The target was membrane-bound hydrogenase subunit beta from Pyrococcus furiosus.

Target sequence: SKAEMVANKIKERFPNAEVVVKTNKWGRERVWVRISREEYKELMKFIRELDPEAHYSIGIEQDWGDELGFLNHILLFYDEPPGVSLLIDVHAPKDNPVLPDTSDIFPISLQFEREGMEMVGLDFEGAPDKRRLFLPDDFPEGIYPLRTDEKGVPEEMVKNAGHPYLLRREKK

Starting binder sequence: MNPFLIFFSRYIKKKSKFLNKIIGFLSKGDEDDRKDPVIRAMKKSIKRMKEAYLALIAWLENKQ

In silico complex, binder last:
Amino acid sequence: SKAEMVANKIKERFPNAEVVVKTNKWGRERVWVRISREEYKELMKFIRELDPEAHYSIGIEQDWGDELGFLNHILLFYDEPPGVSLLIDVHAPKDNPVLPDTSDIFPISLQFEREGMEMVGLDFEGAPDKRRLFLPDDFPEGIYPLRTDEKGVPEEMVKNAGHPYLLRREKK
Amino acid sequence: MNPFLIFFSRYIKKKSKFLNKIIGFLSKGDEDDRKDPVIRAMKKSIKRMKEAYLALIAWLENKQ
Repeated sequence: SKAEMVANKIKERFPNAEVVVKTNKWGRERVWVRISREEYKELMKFIRELDPEAHYSIGIEQDWGDELGFLNHILLFYDEPPGVSLLIDVHAPKDNPVLPDTSDIFPISLQFEREGMEMVGLDFEGAPDKRRLFLPDDFPEGIYPLRTDEKGVPEEMVKNAGHPYLLRREKK
Repeated sequence: MNPFLIFFSRYIKKKSKFLNKIIGFLSKGDEDDRKDPVIRAMKKSIKRMKEAYLALIAWLENKQ
């Protein structure tokens, strides 16, 4: 299948990557790849080489507890149905939350990188635009609303609100 | 109403709907879905975005 071909090409080029092919309930296949941040940008270049028409779908920032993550959903071979759904999962340590920018390869990723910078405190090195998208300019620096650790929104900022909210840090 | 709240609320709704469509596409409809790190990541993102919206509302209400 196209998914197995993509998975095999990625494993061959990036032997340290974890690559898994899965199917949905209709038998359509997808590829998930866990990649180190050191190989992440080269993998994204490789994906563009595999399909010059690859479509970047969405980027999703995560707080995994010990690490921050960024999950990229990319559609390959969209112009030759059926296409391949590709998911690229990269992590950065919280004490050095740096990932390479890939908006020079997939320009649409920039807006999701910017969201990741303001919401969880990722730093996309080389990103051409690091301005906030959603948080007001006067929202405090160093507070990241999607964090579940001490850099999330402190209770004191929200204690007088009339709305339910979850601002609890996740316990270890 | 604060314009950032309106914009953020609309974004969260659209992103949540889109993520739920992706989850539906990826799902096998079995116990393996519960253990799938991609499905878990997307579901957690939906939940955390709603919590971020509520936190932003609360922050704006606390300042004058």

All structures and changes in binding were computed from modelled interfaces rather than measured.

## Mutant 1

Y11T/K63G came out far behind the starting design in the prediction and was dropped. Binder Tyr11 had hydrogen-bonded to target Glu115 and rested against Phe134, while binder Lys63 had formed a salt bridge with target Asp138. Losing either side chain could have mattered, but the mutant could not be placed reliably on the target.

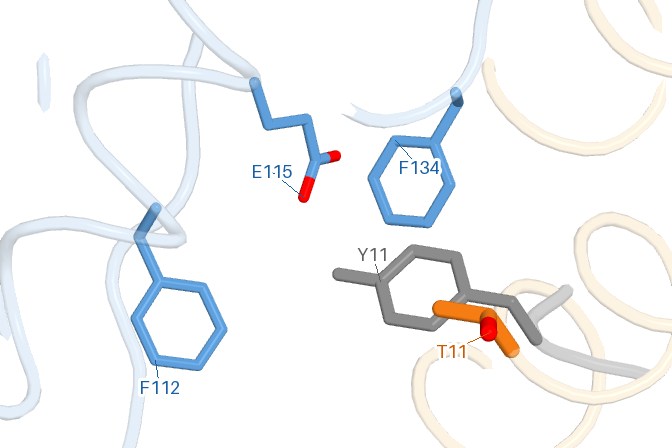
Y11T is shown with the old side chain gray, the new one orange, and target Phe112, Glu115 and Phe134 blue. Dashes in these pictures mark polar contacts in a single prediction; the text counts only contacts that most of the models share.

## Mutant 2

F7V/L56M was predicted to be harmless but no improvement, so the starting design remained the incumbent. The smaller binder Val7 nearly lost contact with target Phe134, whereas binder Met56 kept the leucine's contacts with target Pro136 and Phe139 and added Leu135. These changes may have offset each other.

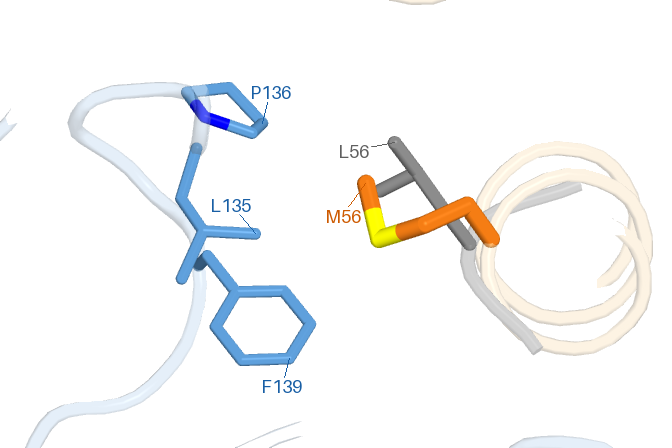
L56M is shown beside target Leu135, Pro136 and Phe139.

## Mutant 3

F4H/S45H outperformed the incumbent by a wide margin in silico and replaced it. Binder His4 stayed against target Pro136 and traded packing against Phe134 for a hydrogen bond to its backbone. Binder Ser45 had only grazed the target, but His45 lay against target Ile60 and Glu61 and hydrogen-bonded to Glu115 and the Glu61 backbone. Filling this partly polar site plausibly helped, although neither mutation was tested alone.

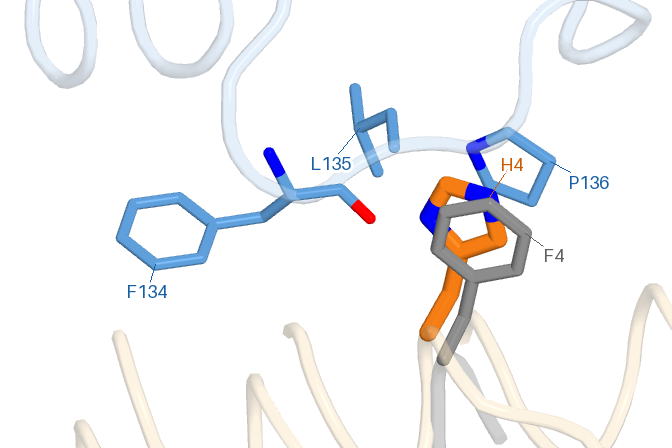
F4H is shown with target Phe134, Leu135 and Pro136.

## Mutant 4

K28S/V38W came out about level in the prediction and was not kept. Binder Ser28 hydrogen-bonded to the backbone of target Lys25, which the lysine had scarcely reached. Binder Trp38 added target Arg30 to the valine's contacts with Trp32 and Leu87. The extra contacts brought no evident benefit.

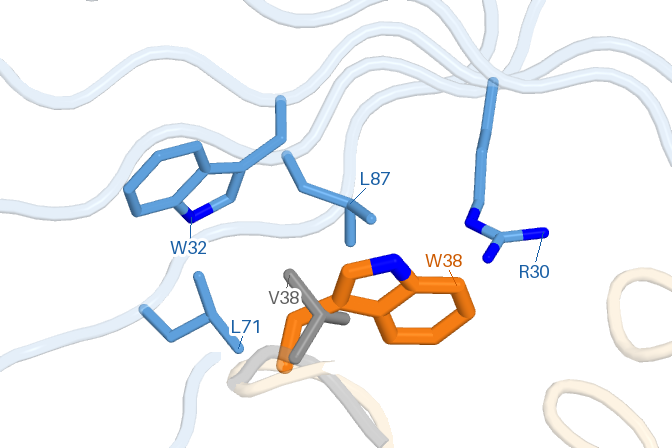
V38W is shown among target Arg30, Trp32, Leu71 and Leu87.

## Mutant 5

F25W/M49I/N62R was expected to be a weaker binder than the incumbent and was discarded. Binder Trp25 contacted target Leu75 and Ser85 in place of Arg28, and the branched binder Ile49 largely withdrew from target Leu146. Binder Arg62 gained a hydrogen bond to the target Glu156 backbone, but binder His4 lost its bond to target Phe134. The losses may have outweighed the gains.

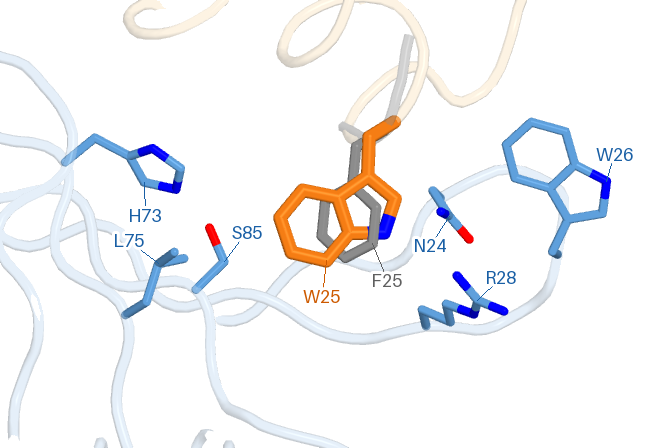
F25W is shown with target Asn24, Arg28, Leu75 and Ser85.

## Mutant 6

F18K/R48E/E51Q was superior by the score and became the incumbent. Binder Lys18 preserved the phenylalanine's contact with target Ile58 and added a hydrogen bond to the Ser57 backbone, a possible source of the gain. Binder Glu48 stayed against target Leu146 but lost the arginine's bond to the Arg147 backbone. Binder position 51 went from marginal contact to none that persisted.

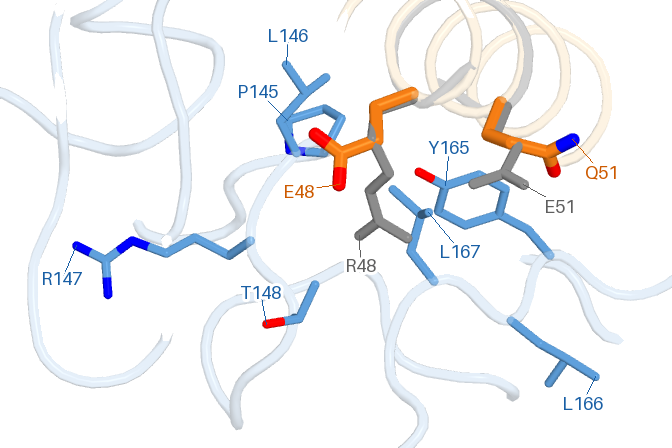
R48E/E51Q is shown near target Leu146, Arg147, Tyr165 and Leu166.

## Mutant 7

F8M/N62S roughly matched the incumbent in silico and was set aside. Binder Met8 covered target Met119 and Phe134 as the phenylalanine had, suggesting that a ring was unnecessary there. Binder Ser62 lost the asparagine's hydrogen bond to the target Met157 backbone.

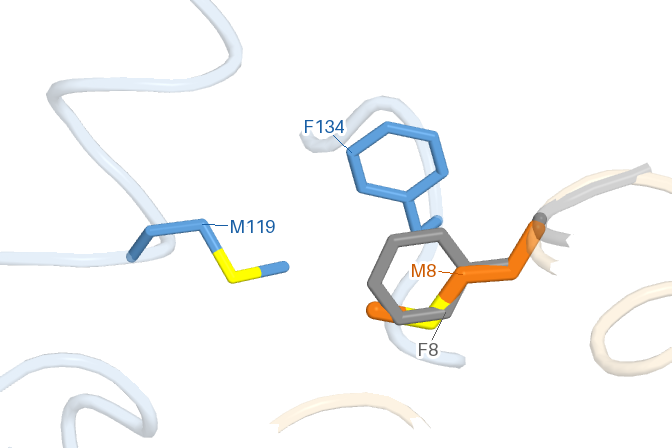
F8M is shown beside target Met119 and Phe134.

## Mutant 8

A41M/H45I was predicted to be very harmful, and the incumbent stood. Binder Met41 touched target Gln62 and Trp64, as the alanine had. Binder Ile45 still met target Ile60, but its nonpolar side chain could not supply the histidine's hydrogen bonds to Glu61 and Glu115. A hydrocarbon beside these acidic residues may have been costly, though the added bulk at binder position 41 could also have contributed.

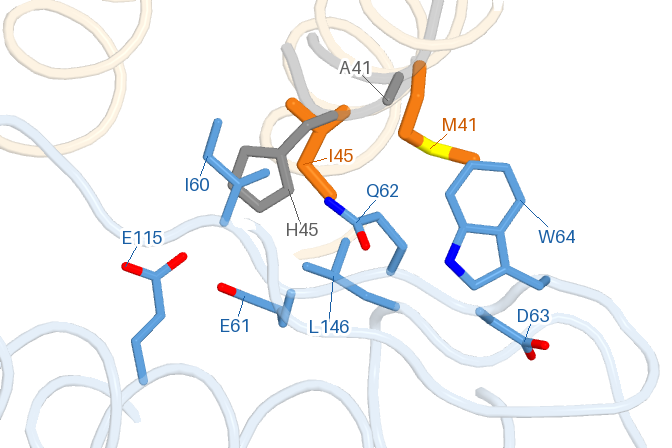
A41M/H45I is shown with target Ile60, Glu61, Gln62, Trp64 and Glu115.

## Mutant 9

K28D/Q51E came out slightly ahead in the prediction and was carried forward. Unlike the loosely placed lysine, binder Asp28 settled against target Asn24 and hydrogen-bonded to the Lys25 backbone. The backbones of binder Leu26 and Ser27 also gained bonds to target Asn24, suggesting a better-seated loop. The restored binder Glu51 reached target Tyr165 and Leu166.

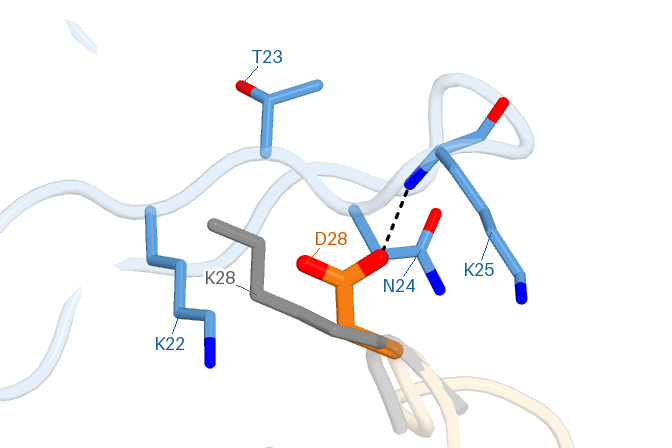
K28D is shown alongside target Lys22, Thr23, Asn24 and Lys25.

## Mutant 10

F25Y/N62S was about equal to the incumbent by the score and was not adopted. Binder Tyr25 kept the phenylalanine's contacts and added a backbone hydrogen bond to target Arg28. Binder Ser62 remained bonded to the backbone of target Met157 but released that of Glu156.

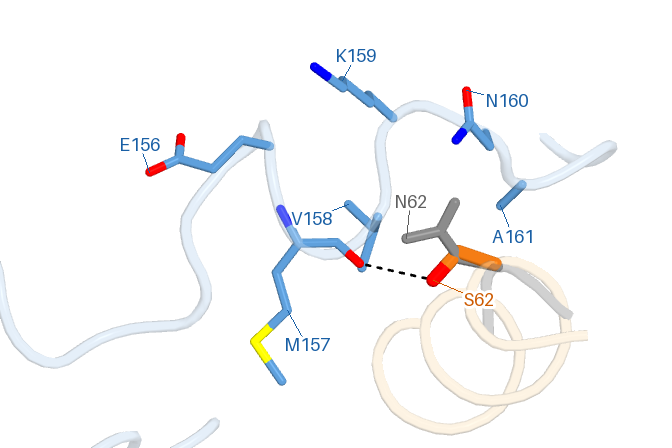
N62S is shown with target Glu156, Met157 and Asn160.

## Mutant 11

H45E/E51N was predicted to be roughly neutral, leaving the incumbent in place. Binder Glu45 retained contact with target Ile60, but lost the histidine's hydrogen bonds and brought a negative charge close to target Glu61 and Glu115. Binder Asn51 only skimmed target Tyr165 and Leu166. The contacts did not explain why this was tolerated.

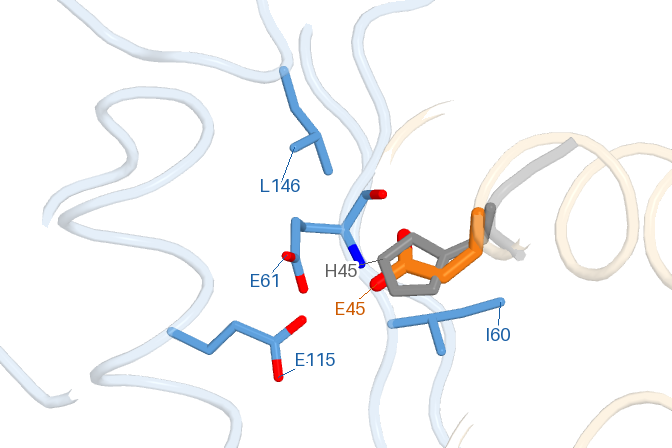
H45E is shown among target Ile60, Glu61, Glu115 and Leu146.

## Mutant 12

K18H/H45R underperformed severely in silico and was rejected. Binder His18 stayed against target Ser57 and Ile58, bonding to the serine's side chain instead of its backbone. Binder Arg45 formed salt bridges with target Glu61 and Glu115 and reached Leu146, while binder Met49 lost contact with target Glu115 and Leu146. The long arginine may have crowded its neighbour despite the complementary charge, but its effect was not isolated.

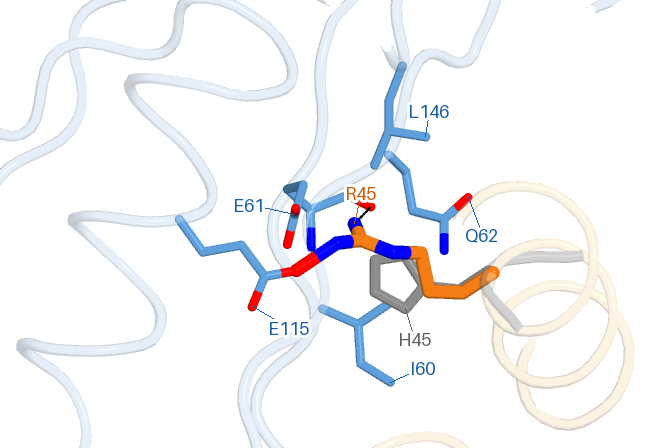
H45R is shown with target Ile60, Glu61, Glu115 and Leu146.

## Mutant 13

F7N/F8M/A55I was expected to be a slightly stronger binder and became the incumbent. Binder Asn7 exchanged packing against target Leu133 and Phe134 for a hydrogen bond to the Leu133 backbone, and binder Met8 again preserved the phenylalanine's contacts. Binder Ile55 rested against target Val153, which the alanine had hardly reached, so better hydrophobic filling may have contributed.

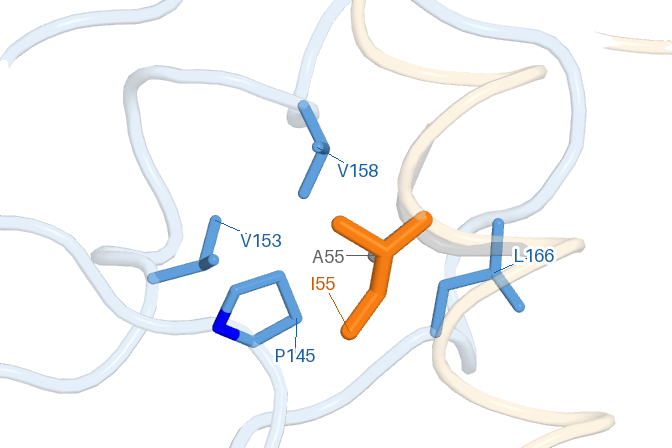
A55I is shown near target Pro145, Val153, Val158 and Leu166.

## Mutant 14

F25Y/N62S, repeated on the new incumbent, again made little difference in the prediction and was not retained. Binder Tyr25 reproduced the phenylalanine's contacts with target Asn24 and Arg28. Binder Ser62 kept the hydrogen bond to the target Met157 backbone and bonded to Ala161 in place of Asn160.

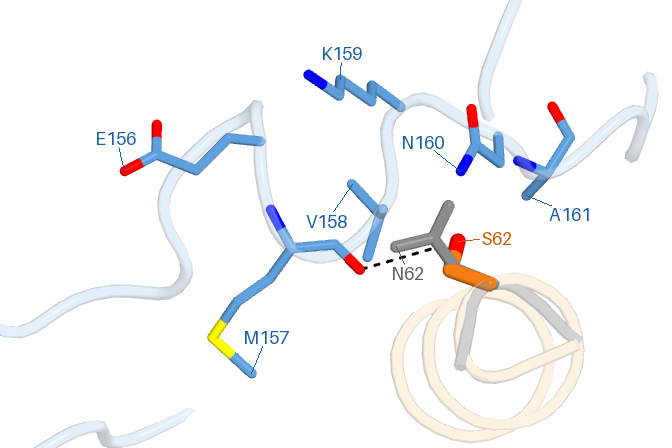
N62S is shown beside target Met157, Val158, Asn160 and Ala161.

## Final design and target preferences

Mutant 13 was the best design and came out far ahead of the start in the prediction, with a confidently modelled interface. It carried F4H/F7N/F8M/F18K/K28D/S45H/R48E/A55I.

Final binder sequence: MNPHLINMSRYIKKKSKKLNKIIGFLSDGDEDDRKDPVIRAMKKHIKEMKEAYLILIAWLENKQ

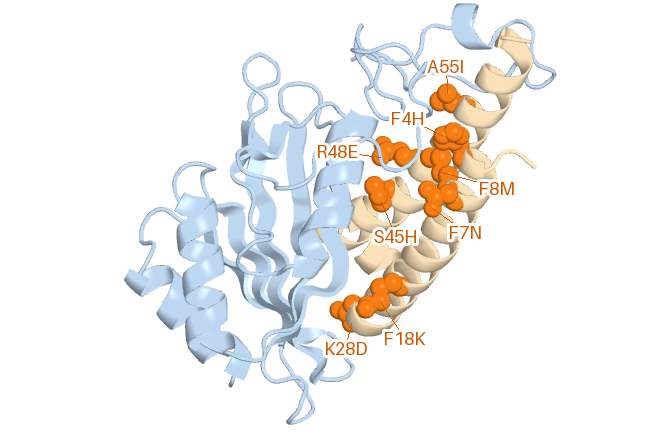
The final complex is shown with the target pale blue, the binder pale orange, and side chains that differ from the start as orange spheres.

The predictions favored polar binder side chains facing target Glu61 and Glu115, namely Tyr11, Lys15 and His45, with the largest gain coming when His45 and His4 entered together. Hydrophobic contacts extended the interface: methionine or phenylalanine at binder position 8 met target Met119 and Phe134, Met49 met target Leu146, and Ile55 met target Val153. Binder Leu19, Asp36 and Trp59 also lined the interface but, like Lys15, were never varied. Hydrogen bonds to the target backbone from binder Asn7, Lys18 and Asp28 accompanied smaller gains, although the Lys18 bond did not persist.

The predictions disfavored removing binder Tyr11 and Lys63 together, combining Trp25 with Ile49 and Arg62, and the mutants bearing isoleucine or arginine at position 45. Because mutations always came in groups, these preferences are inferences, and neither added contacts nor complementary charge ensured a better prediction.